Engineer: The target is Enhancer of rudimentary homolog: MANRHTIILMQTSQNRATRTFMDYESITQAMDGICALYERKLKELNPAIRNLSYDIADLYNFIDGLADMSALVYDSSIHAYLPHDRQWIKQKTFQHLKKLAH

The starting nanobody, numbered sequentially along its chain, is: EVQLVESGGGLVQPGRSLTLSCAASGFISDDDSMGWYRQAPGKQRELVAAIYKYFTLYADSVKGRFTISRDNAKNSIYLQMNSLRPEDTALYYCAKDKDDDDDDDDDDDSYYWGQGTQVTVSS

Analyst: All structures and effects on binding here are computed predictions, not laboratory measurements.

Engineer: Is changing the binder's phenylalanine 55 to glycine likely to strengthen binding?

Analyst: No, it is predicted to weaken it greatly. Phe55, in CDR2, rests against target Tyr54, Asp55, Ile56 and Leu97. Glycine has no side chain to cover that largely hydrophobic patch, and no reliable pose emerges.

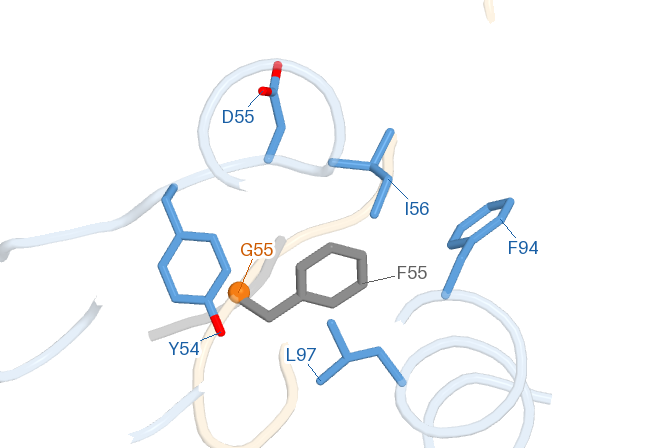
Phenylalanine 55 to glycine, overlaid on the earlier pose, with the old residue gray, the new orange, and target Tyr54, Ile56 and Leu97 blue. These views use one predicted model apiece and draw its polar contacts as dashes; some don't hold up in repeat predictions, and the text doesn't count them.

Engineer: Does tyrosine 52 to leucine weaken or strengthen the binder's grip?

Analyst: It sharply weakens the predicted grip. This CDR2 tyrosine lies against target Leu97 and Leu100. The variant cannot be placed confidently; perhaps leucine lacks the ring's reach.

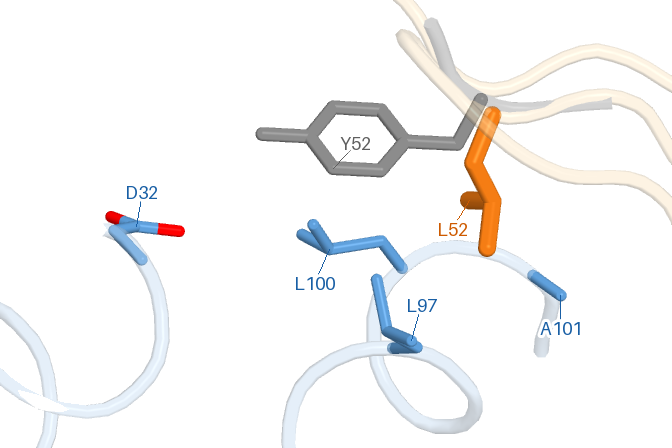
Tyrosine 52 to leucine, overlaid on the earlier pose, beside target Leu97 and Leu100.

Engineer: Would a binder with threonine 56 to phenylalanine outcompete the best design so far?

Analyst: No, it is expected to lose badly. Thr56, in CDR2, hydrogen-bonds to the backbone of target Tyr54 through both backbone and side chain. The new pose is uncertain, but a bulky ring may obstruct that close pairing.

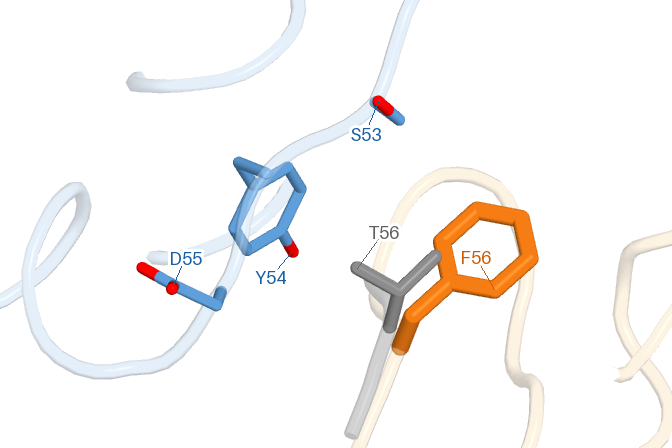
Threonine 56 to phenylalanine, near target Ser53, Tyr54 and Asp55.

Engineer: With phenylalanine 55 to lysine in the binder, would the complex be more or less stable?

Analyst: Much less stable, as modelled, with no dependable pose. Burying a charge beside target Ile56 and Leu97 is probably costly.

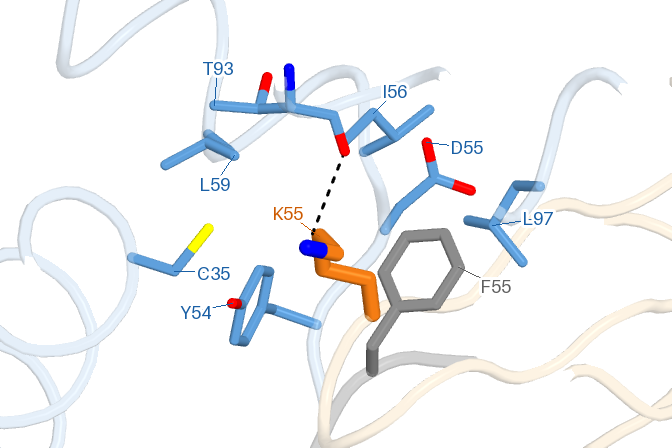
Phenylalanine 55 to lysine, with target Tyr54, Ile56 and Leu97.

Engineer: Would phenylalanine 55 to threonine leave the nanobody binding any differently?

Analyst: Yes, far more weakly in the prediction, and its placement is unresolved. Threonine is presumably too small and polar to replace the ring.

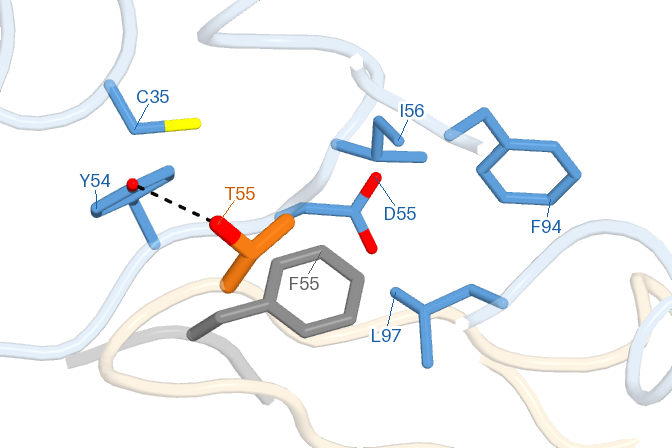
Phenylalanine 55 to threonine, with target Ile56, Phe94 and Leu97.

Engineer: Does threonine 56 to isoleucine make a stronger binder or a weaker one?

Analyst: Neither; predicted binding is about equal, so threonine stays. Isoleucine loses the side-chain hydrogen bond, keeps the backbone pairing with target Tyr54 and touches target Ser53. The pose shifts, trading some packing on target Leu97 and Leu100 for Ala101. The hydroxyl seems dispensable.

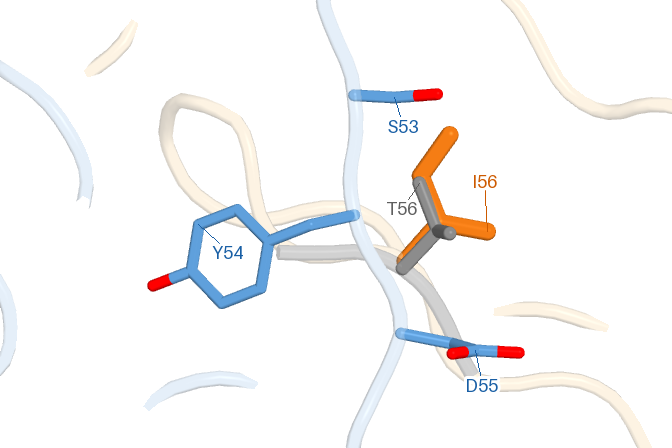
Threonine 56 to isoleucine, beside target Ser53 and Tyr54.

Engineer: Is phenylalanine 55 to leucine likely to strengthen the nanobody's binding?

Analyst: No, it is predicted to weaken it. Leucine still meets target Tyr54, Ile56 and Leu97, but not Asp55. The pose shifts, bringing binder Tyr37 onto target Leu100 and Ala101 while binder Ser33, Ala50 and Tyr52 lose contacts there. Hydrophobicity alone appears insufficient.

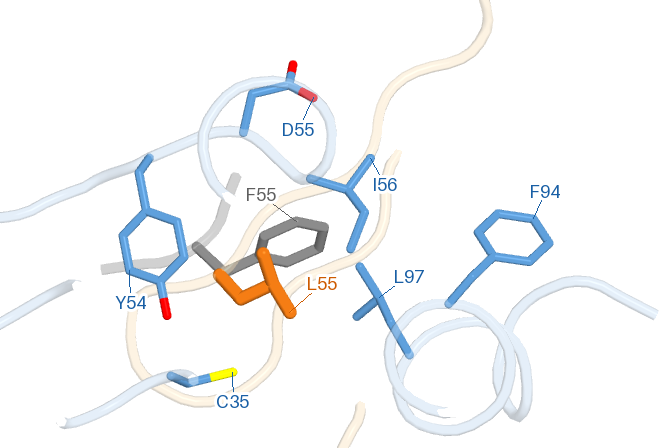
Phenylalanine 55 to leucine, with target Tyr54, Asp55, Ile56 and Leu97.

Engineer: What does phenylalanine 55 to tyrosine do to the binder's grip?

Analyst: It weakens the computed grip. Tyrosine keeps the ring's contacts and adds target Ala101, so the contacts don't explain the loss. Its hydroxyl may be costly to bury.

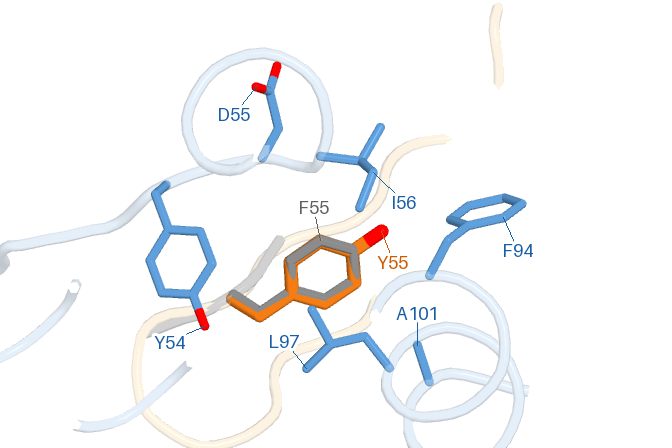
Phenylalanine 55 to tyrosine, with target Ile56, Leu97 and Ala101.

Engineer: Would a binder with serine 33 to isoleucine outcompete the best design so far?

Analyst: No, it is predicted to lose heavily. Ser33, in CDR1, touches target Leu100 and hydrogen-bonds to the backbone of Leu100 and Ala101, at a helix end. Isoleucine yields no trustworthy pose, possibly because it crowds that spot.

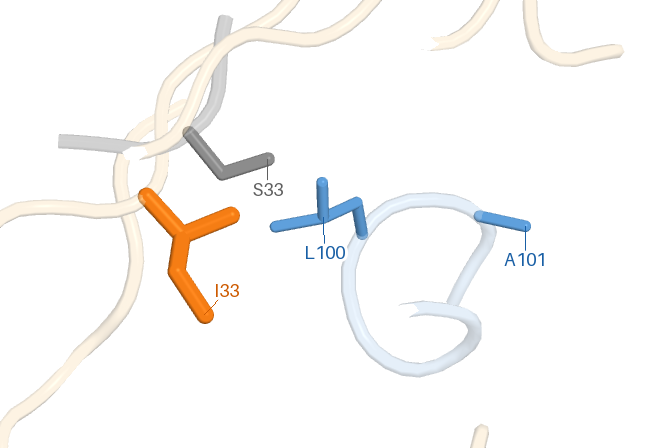
Serine 33 to isoleucine, beside target Leu100 and Ala101.

Engineer: Would phenylalanine 55 to methionine in the binder make the complex more or less stable?

Analyst: Less stable, by prediction. Like leucine, methionine retains target Tyr54, Ile56 and Leu97, loses Asp55 and shifts the pose. Binder Tyr52 leaves target Leu100 and hydrogen-bonds to target Asp32. A flexible chain seems only a partial replacement for a flat ring.

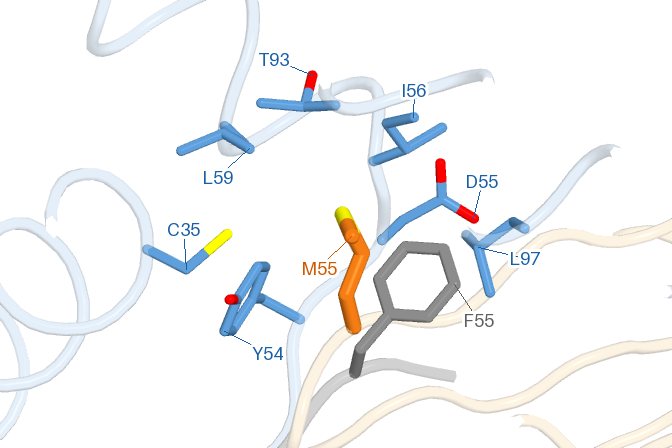
Phenylalanine 55 to methionine, with target Tyr54, Asp55, Ile56 and Leu97.

Engineer: Would the nanobody bind any differently with tyrosine 52 to serine?

Analyst: Yes, it is expected to bind far more weakly. No convincing pose appears, as with leucine here, suggesting that target Leu97 and Leu100 need the broad aromatic surface.

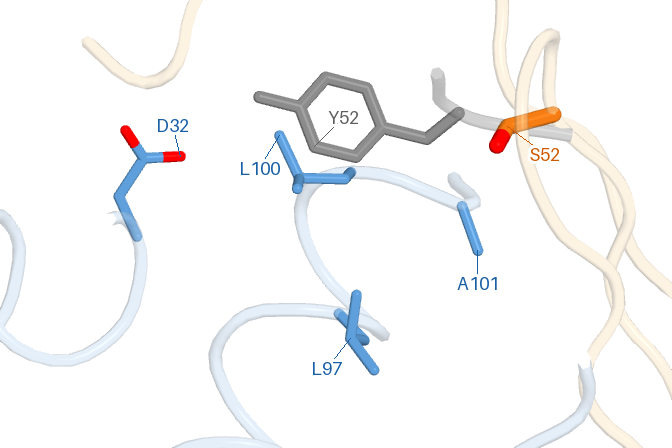
Tyrosine 52 to serine, near target Leu97 and Leu100.

Engineer: Is the binder stronger or weaker with serine 33 to alanine?

Analyst: Neither, as modelled, so serine stays. Alanine gives up the hydrogen bonds but still touches target Leu100. Small size may matter more here than the hydroxyl.

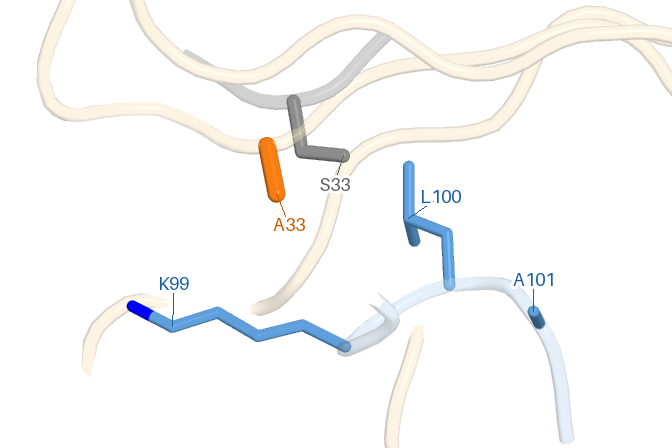
Serine 33 to alanine, beside target Lys99, Leu100 and Ala101.

Engineer: Is serine 33 to methionine likely to strengthen the nanobody's binding?

Analyst: No, predicted binding falls steeply. Serine's close approach to target Leu100 and Ala101 gives way to an uncertain pose, again suggesting limited room.

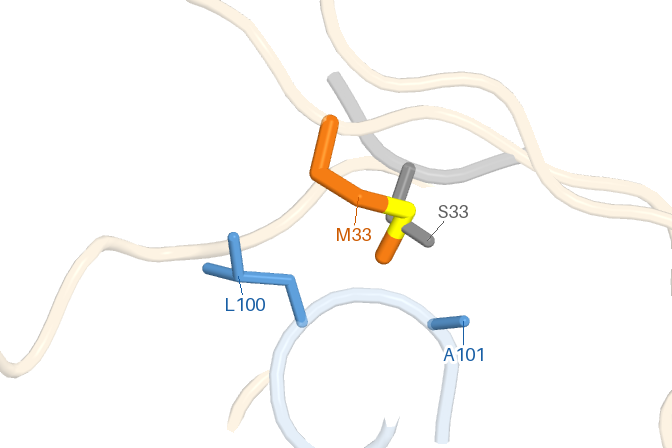
Serine 33 to methionine, beside target Leu100 and Ala101.

Engineer: Does changing the binder's tyrosine 54 to leucine loosen or tighten its grip?

Analyst: It tightens the predicted grip, making this the best design so far. At this CDR2 position, leucine preserves the packing against target Glu39, Lys43, Leu52 and Tyr54, and the backbone bond to that tyrosine. A hydrogen bond to target Lys43 goes, while binder Lys53 gains contact with target Glu39. The more compact side chain may fit better.

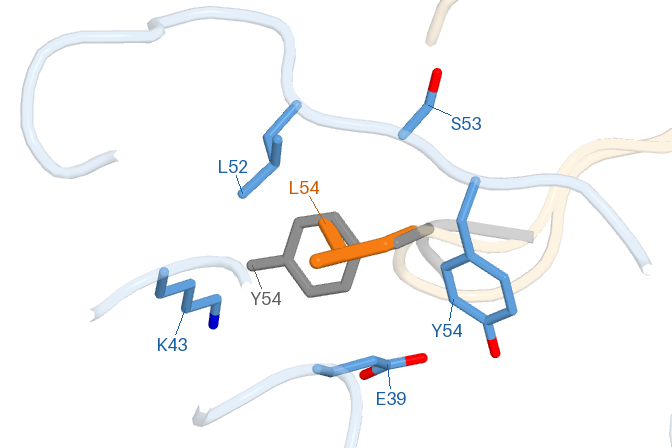
Tyrosine 54 to leucine, among target Glu39, Lys43, Leu52 and Tyr54.

Engineer: Would adding phenylalanine 55 to isoleucine outcompete that Leu54 binder?

Analyst: No, it is expected to lose by a wide margin. Isoleucine keeps target Tyr54 and Ile56 but exchanges Asp55, Leu97 and Ala101 for Cys35 and Phe94. The shifted pose gains a backbone bond to target Ile56, yet breaks binder Ser33's hydrogen bonds and Ala50's packing. Branching near the backbone may suit this site poorly.

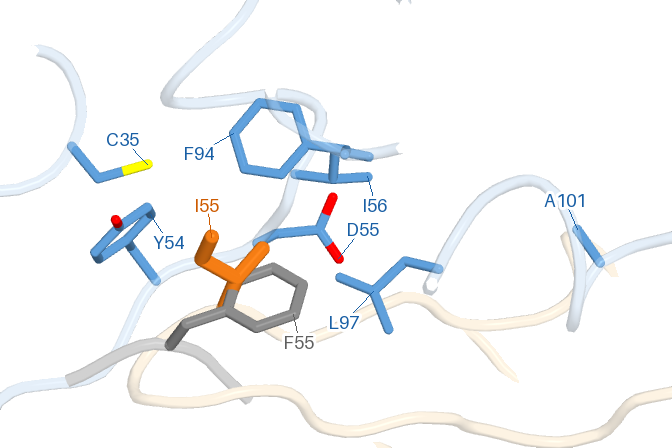
Phenylalanine 55 to isoleucine, with target Cys35, Ile56, Phe94 and Leu97.

Engineer: With lysine 53 to arginine in the binder, would the complex be more or less stable?

Analyst: More stable in the prediction, and the substitution joins Leu54. Lys53, in CDR2, only rests against target Glu39. Arginine keeps that contact and forms salt bridges with target Asp32 and Glu39, probably because its broad charged group can span both acids on the helix.

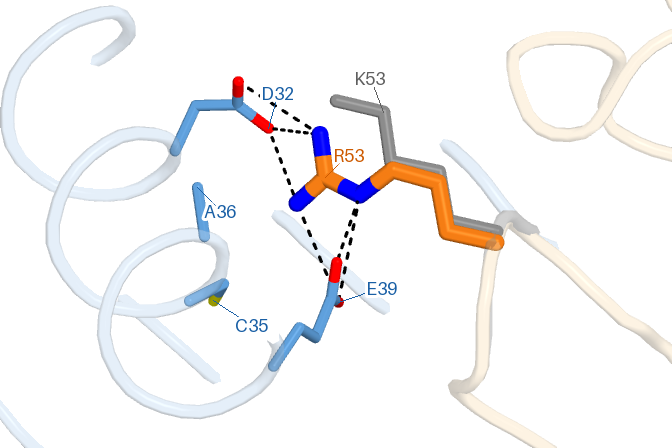
Lysine 53 to arginine, facing target Asp32 and Glu39.

Engineer: Would threonine 56 to glycine leave the nanobody binding differently from the best design so far?

Analyst: Yes, more strongly, as computed, so this step is kept. Glycine loses the side-chain hydrogen bond but retains the backbone pairing with target Tyr54. Binder Phe55 and Leu57 gain contact with target Phe94, and binder Leu47 replaces Tyr111 against target His102. Removing the side chain may let the loop settle closer.

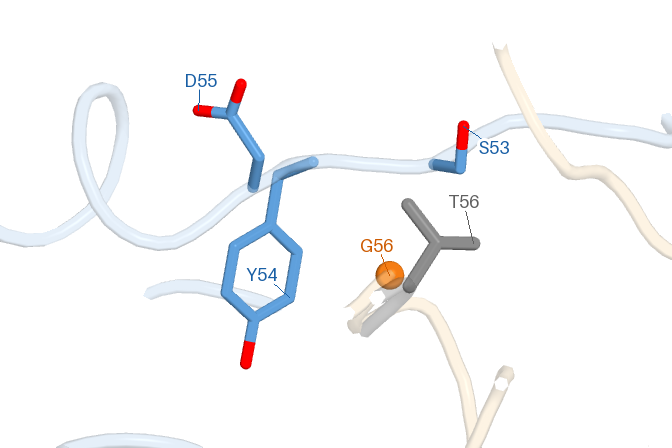
Threonine 56 to glycine, beside target Ser53, Tyr54 and Asp55.

Engineer: Which design is best overall?

Analyst: The one combining tyrosine 54 to leucine, lysine 53 to arginine and threonine 56 to glycine. It is predicted to bind far better than the start, with a confidently modelled interface: EVQLVESGGGLVQPGRSLTLSCAASGFISDDDSMGWYRQAPGKQRELVAAIYRLFGLYADSVKGRFTISRDNAKNSIYLQMNSLRPEDTALYYCAKDKDDDDDDDDDDDSYYWGQGTQVTVSS

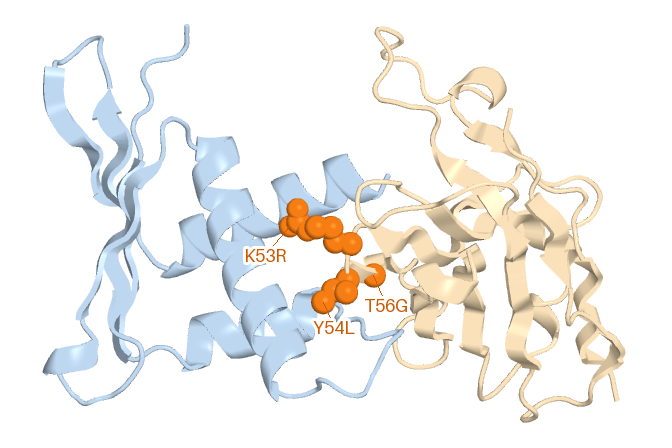
The final complex, with the target pale blue, the binder pale orange and side chains that differ from the start as orange spheres.

Engineer: What does this target want from a binder?

Analyst: The predictions favor an interface carried by CDR2. Binder Phe55 covers the hydrophobic patch around target Ile56, Phe94 and Leu97, and every replacement tried fares worse, even tyrosine. Binder Tyr52 supplies a ring against target Leu100 and Ala101, and binder Arg53 pairs with target Asp32 and Glu39. Leucine at binder position 54 and glycine at 56 suit the backbone pairing with target Tyr54, while position 33 in CDR1 does best with small serine or alanine.

They disfavor large side chains at binder position 33, a bulky ring at 56, loss of the ring at 52, and especially small, charged or beta-branched residues at 55.